# Nanobody interface review: a Streptomyces putative endonuclease

The target was a putative restriction endonuclease domain-containing protein from an unclassified Streptomyces.

Target sequence: MSAPMSYRPDVFRMILEVTSSNWADDTGTKVDAYARADVPVYVIADRHHDEVVIYTDPRAARYRLRRTFKRGTTLPLPDHLGVNIELSVDMLLD

Starting nanobody, numbered sequentially: EVQLVESGGGLVRAGGSLRLSCAASLRTDPNILNIVGWFRQDPGKEREFVAAISGSGRSTSYPDSVKGRFTISKDNARNAVYLQMNNLKPEDTAVYYCAVLRLGKGGGYLYTYWGQGTQVTVSS

Predicted structure:
Amino acid sequence: MSAPMSYRPDVFRMILEVTSSNWADDTGTKVDAYARADVPVYVIADRHHDEVVIYTDPRAARYRLRRTFKRGTTLPLPDHLGVNIELSVDMLLD
Amino acid sequence: EVQLVESGGGLVRAGGSLRLSCAASLRTDPNILNIVGWFRQDPGKEREFVAAISGSGRSTSYPDSVKGRFTISKDNARNAVYLQMNNLKPEDTAVYYCAVLRLGKGGGYLYTYWGQGTQVTVSS
């Protein structure tokens, strides 16, 4: 079929939280809970600190890698789709 | 369900321009992050990120390889996203795909919807 198509999307397990006033929950209790659930990528669009934080590599109920990105920079999303998507911090804080 | 239809590809000489269009029927939801992007792929190679625009249209992103030559934009009234490609080079030859990344805030999955692609060929 060659019509405009609706087909099943590629799916990757990750969580995005957007926060400004409840920062402590997103960077404390939730971080540990998501690592225990083996969520491969946890992204916080942190409007309180005007930054994006990415947690990856969950092992033994903890994320082993935490990276912080400021406005004016870009960050990759996971390359599980055979592509490397570069998104700006400004886009995620939008 | 997301439907994406690309158009505007073709054959153009180096130095020329093309404008790609993506008709993207997206339902607005304040709890869903939508990012629309363009990607390209040569036969036998990995798909390459080309441009992205936020759901609001306020933020854009480009890799260095196309920065200054390509511009992504939205027309919300037409549910369309455009890629204006200027000063085209033979290296830009590829199939160009529109994609939508959807991620529910507090949700557990990133969904990426792909169009069928449109061929761009840049001759010397």

All structures and binding effects here were predicted by computation, and none is an experimental finding.

## CDR3 along the target strand

The L110Q mutation boosted predicted affinity over the starting design. Like leucine, this CDR3 glutamine paired its backbone with target F12 and packed against target M14. Its amide also hydrogen-bonded to the M14 backbone, something leucine's side chain cannot do, which plausibly explained the gain. This design became the reference.

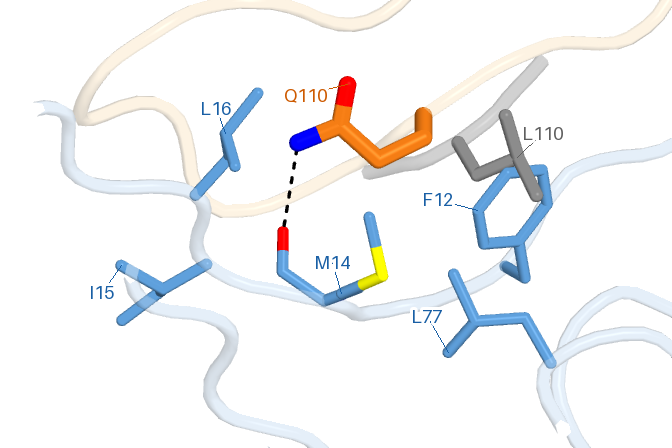
L110Q near target F12 and M14, with the old side chain gray, the new one orange and target residues blue. Throughout, dashed lines are the polar contacts of just the one model drawn; the text goes by what most predictions agree on, which may be fewer bonds.

With R58N+G108L+Q110L, the binder was predicted to bind far more weakly than the reference. Restoring leucine at 110 removed the new hydrogen bond, and N58 in CDR2 gave up a salt bridge to target D94. L108 added packing on target I15, but the polar losses may have outweighed it. The reference stayed.

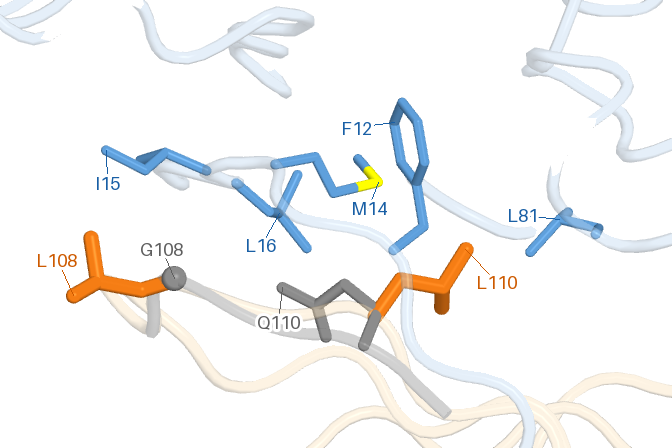
Q110L and G108L near target F12, M14 and I15.

Computed affinity following Y111S turned out lower, and the mutation was set aside. The tyrosine had rested on target V11, whereas serine found no lasting contact. The pose shifted and binder S54 lost its hydrogen bond to target D94, suggesting that the ring had helped seat this design.

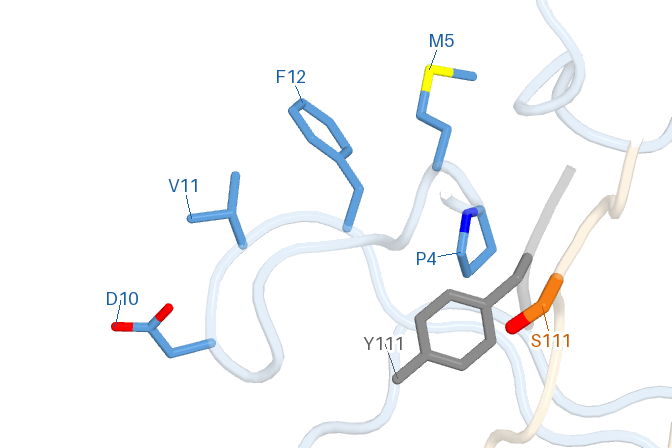
Y111S near target D10, V11 and F12.

For T112S, predicted affinity was compromised, so threonine stayed. The backbone bond to target D10 survived, but binder F39, F49 and A52 lost packing on the target's V83 and I85 patch. Threonine's methyl group may have helped settle the binder against that nonpolar surface.

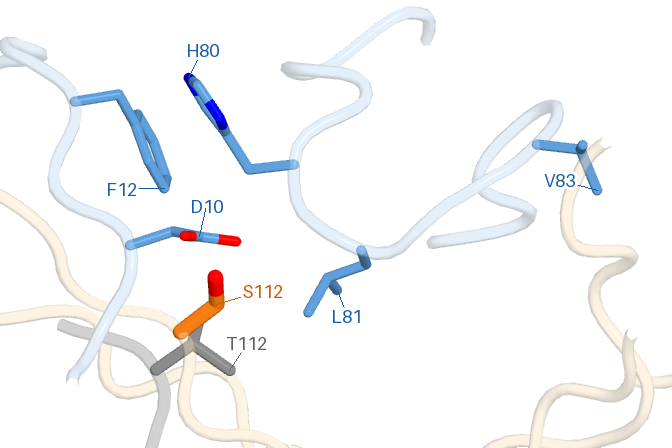
T112S near target D10, F12 and V83.

## CDR2 at the target helix, and the CDR3 side chains

Calculations indicated that S59A+S61T+Y109S+Y111L was roughly neutral toward complex formation, and it was not adopted. In CDR2, A59 lost a hydrogen bond to target D94, while T61 added packing on target E86 and M91. In CDR3, S109 let go of target V11 and R13, and L111 moved from V11 to target Y7. The pose shifted and backbone bonds to target D10, F12 and M14 disappeared, so the contacts did not readily explain the tie.

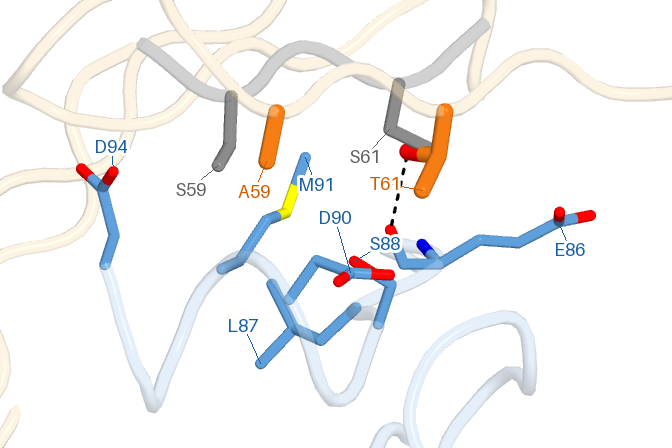
S59A and S61T near target E86, D90, M91 and D94.

Set against the reference, S59H was indistinguishable in modelled binding and was not kept. Histidine lay against target D90 and D94, giving up serine's packing on M91 and hydrogen bond to D94. That bond therefore appeared dispensable.

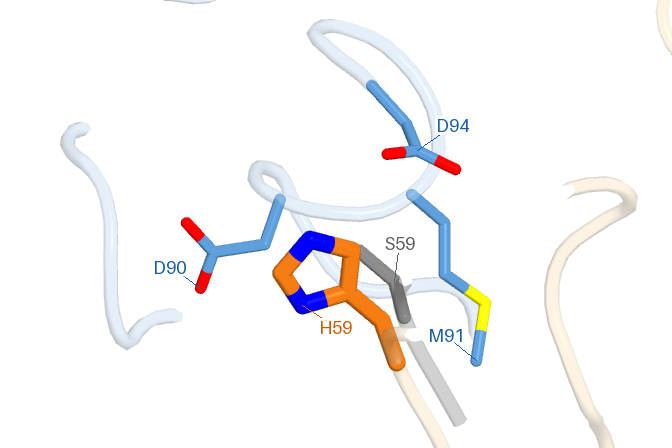
S59H near target D90, M91 and D94.

The L103V+G107E+Y109E mutations compromised predicted affinity and were dropped. V103 still packed on target L16, but neither glutamate held a contact, and the tyrosine's packing on target V11 and R13 was gone. Binder F39 and W114 also left target V83. Reduced packing was a plausible cause, though no mutation was isolated.

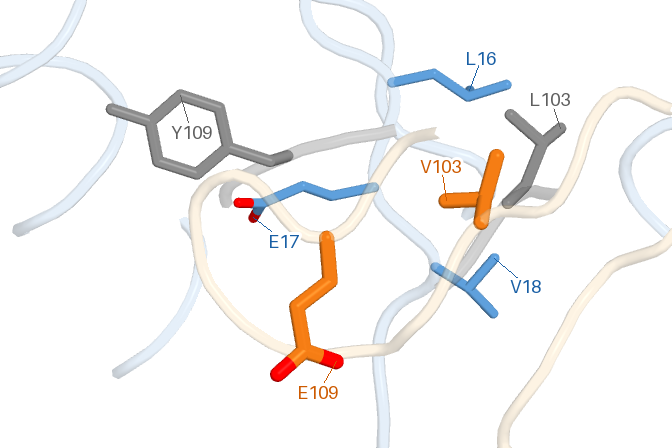
Y109E and L103V, with the old binder laid onto the new pose and target L16, E17 and V18 drawn.

With G104Y+G108K+Y111S+T112I, the binder was predicted to bind more strongly and became the reference. K108 and I112 kept their backbone bonds while adding packing, K108 on target I15 and I112 on target D10 and V83. Y104, like the glycine, only grazed target L16. S111, unfavorable alone, now touched target P9, so its effect may have depended on its neighbors. Isoleucine fitted the idea that 112 suits a branched, nonpolar group, but credit belonged to the set.

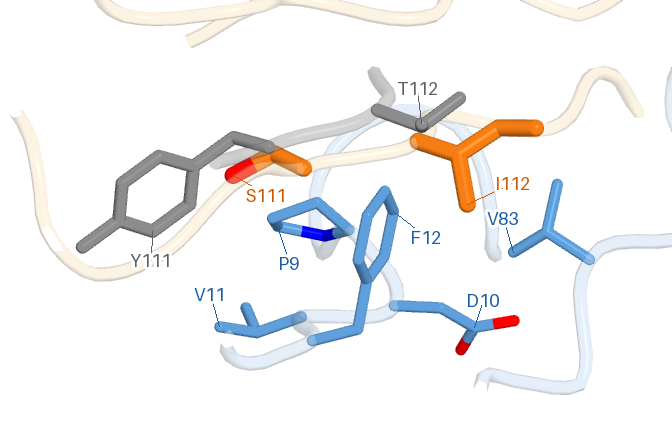
T112I and Y111S near target P9, D10, V11 and V83.

## The margins of CDR1 and CDR2

Computed affinity following T28I was essentially unchanged, and the reference stayed. Neither threonine nor isoleucine at this CDR1 position held a contact with the target.

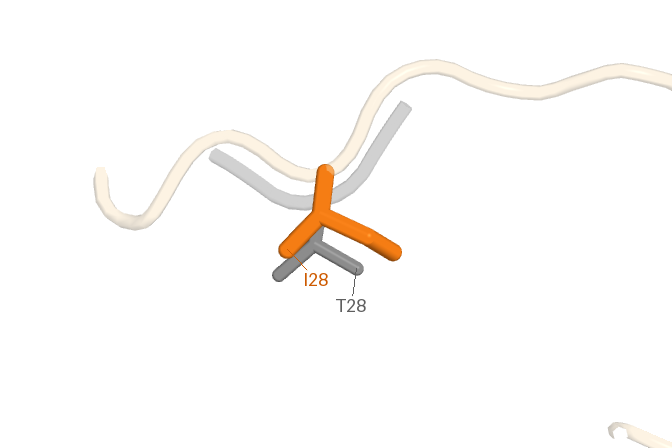
T28I, with no target residue close enough to be drawn.

For I53V, predicted affinity was about unaltered, and isoleucine was retained. Both CDR2 side chains only brushed target M91, so removing a carbon probably sacrificed little.

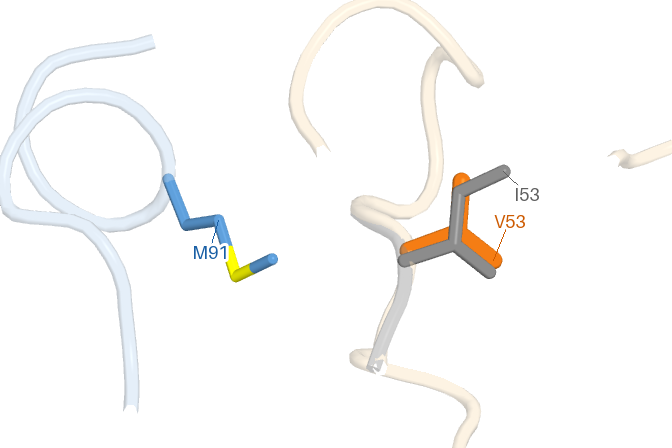
I53V near target M91.

## The helix face and the ends of the strand

Calculations indicated that S59E+G106A+S111R+Y113K strongly disfavored complex formation, so none was kept. E59 added packing on target D94 but placed a negative charge near target D90. A106 preserved the backbone bond to target L16. R111 and K113 lost packing on target P9, K113 also left target Y7, and binder K108 lost its backbone bond to target M14. Loosening of CDR3 may have mattered, but the causes could not be separated.

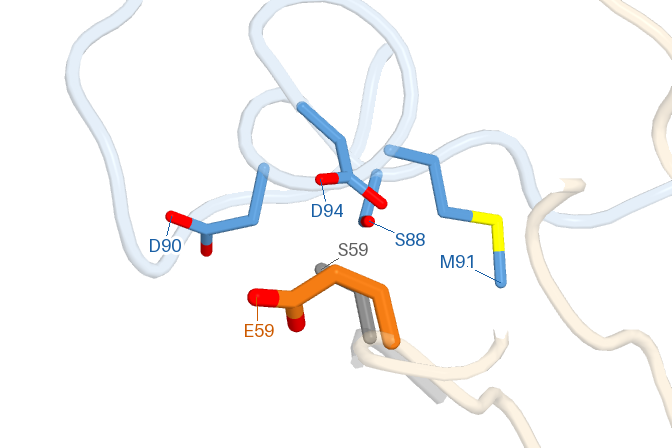
S59E near target D90, M91 and D94.

Set against the reference, S54L+S61T+L103N was far inferior in predicted binding and was dropped. No reliable pose emerged, leaving the new contacts unknown. Previously, S54 had touched target M91 and bonded to D94, S61 had bonded to the target E86 backbone, and L103 had packed on target L16. Leucine cannot replace a hydroxyl's bond and asparagine suits a nonpolar partner poorly, but either explanation was conjecture.

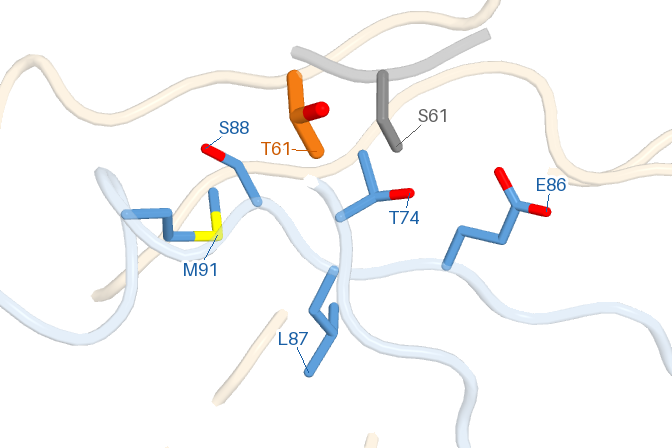
S61T near target E86, L87 and M91.

The Y113W mutation left predicted affinity about level and was not adopted. Tryptophan lost the contact with target Y7 but still covered target P9, suggesting that either aromatic ring could serve against the proline.

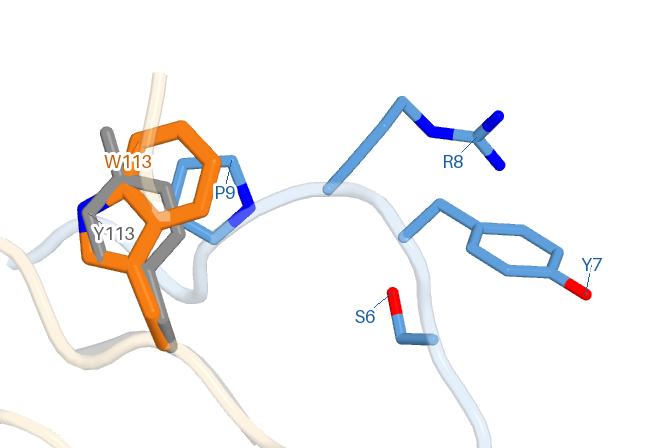
Y113W near target Y7 and P9.

With T28I+G55W+S59D, the binder was predicted to bind more strongly and became the reference. Neither I28 nor W55 held a target contact. D59 packed on target D90 and M91 as serine had, despite sharing D90's charge, and binder S56 lost its bond to target D94. The contacts did not explain the gain. They did caution against blaming charge alone for the earlier design containing E59.

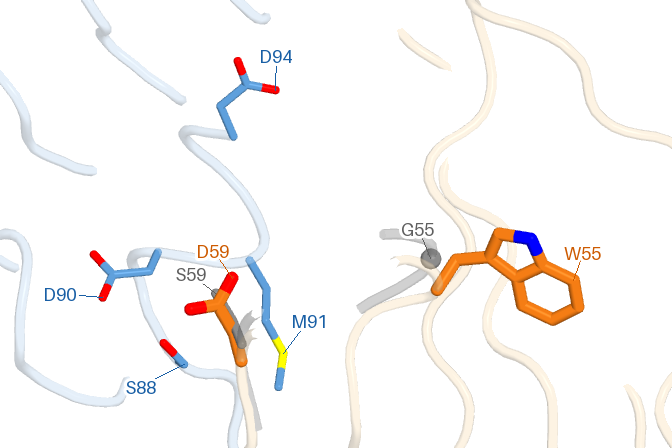
S59D and G55W near target D90, M91 and D94.

## Nonpolar packing around CDR3

Computed affinity following L103M+Q110F+I112K+Y113W turned out far lower, and the reference stayed. M103 moved from target L16 to M14 and L92, while W113 touched target Y7 and P9. F110 could not make glutamine's bond to the target M14 backbone, and K112 traded target V83 for F12. Binder L101 also lost target F12 and L87. This was consistent with preferences for an amide at 110 and a branched side chain at 112.

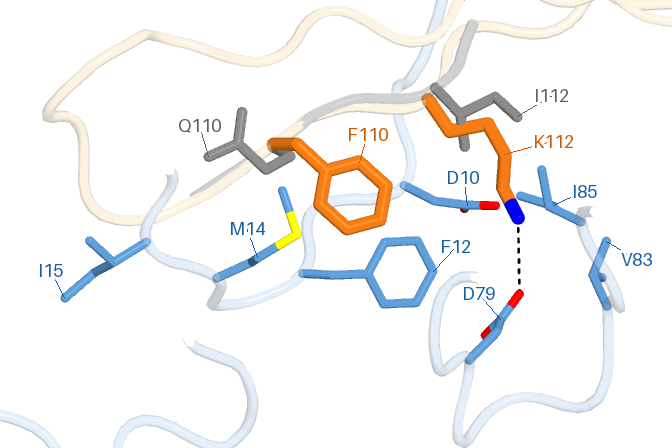
Q110F and I112K near target D10, F12, M14 and V83.

For D59T+L101M+Y104P+Y109H, predicted affinity was compromised, and the set was dropped. T59, S54 and S56 gained hydrogen bonds to target D94, H109 kept the packing on target V11 and R13, and P104 remained marginal. However, M101 exchanged target F12 and L87 for I85, binder I35 also lost L87, and binder S61 lost its bond to target E86. Bonds to D94 apparently could not offset these losses.

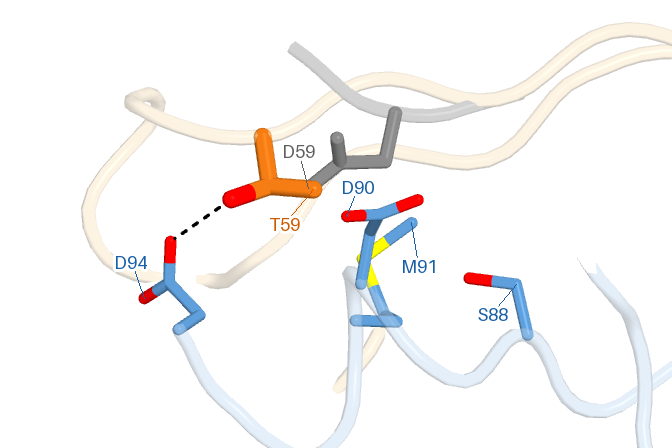
D59T near target D90, M91 and D94.

Calculations indicated that I35L+L103M+Y113M strongly disfavored complex formation, so the reference stayed. L35 in CDR1 kept target M91 but swapped L87 for I85. M103 reached beyond target L16 to L87 and L92, while binder L101 lost L87. M113 and binder S111 both left target P9. Although the new residues were all nonpolar, their shapes seemingly fitted less well.

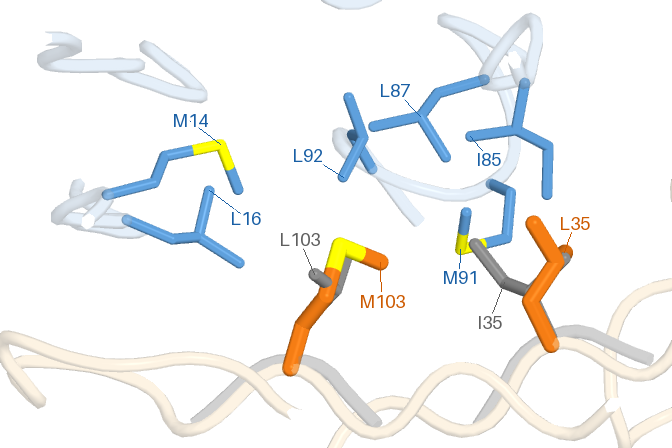
L103M and I35L near target L16, I85, L87 and M91.

## What the predictions favor

The best design carried T28I+G55W+S59D+G104Y+G108K+L110Q+Y111S+T112I. It had a confidently modelled interface and was predicted to bind far better than the start.

Final sequence: EVQLVESGGGLVRAGGSLRLSCAASLRIDPNILNIVGWFRQDPGKEREFVAAISWSGRDTSYPDSVKGRFTISKDNARNAVYLQMNNLKPEDTAVYYCAVLRLYKGGKYQSIYWGQGTQVTVSS

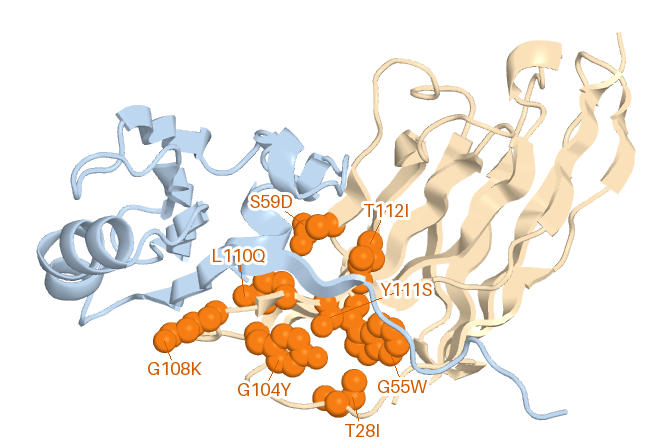
The whole final complex, with the target pale blue, the binder pale orange and side chains that differ from the start as orange spheres.

The predictions favored a CDR3 whose backbone at 106, 108, 110 and 112 paired with target L16, M14, F12 and D10. Glutamine at 110 was the only improvement isolated by a single mutation. Position 112 appeared to suit a branched side chain, with isoleucine reaching target V83. The best design also kept aromatic rings at 109, against target V11 and R13, and at 113, against target P9.

Beside the strand, the predictions favored keeping binder I35 and L101 on target L87, and L103 on target L16, although that evidence came from combined mutations. Binder F39 and F49 covered target I85, and S61 bonded to the target E86 backbone. Position 59 accepted varied side chains, the choice at 111 seemed to depend on context, and the best design needed no hydrogen bond to target D94.

The predictions argued against serine at 112 and against Y111S alone. More tentatively, they disfavored nonpolar residues at 110, lysine at 112, loss of the ring at 113, and replacement of I35, L101 or L103, even by other nonpolar residues.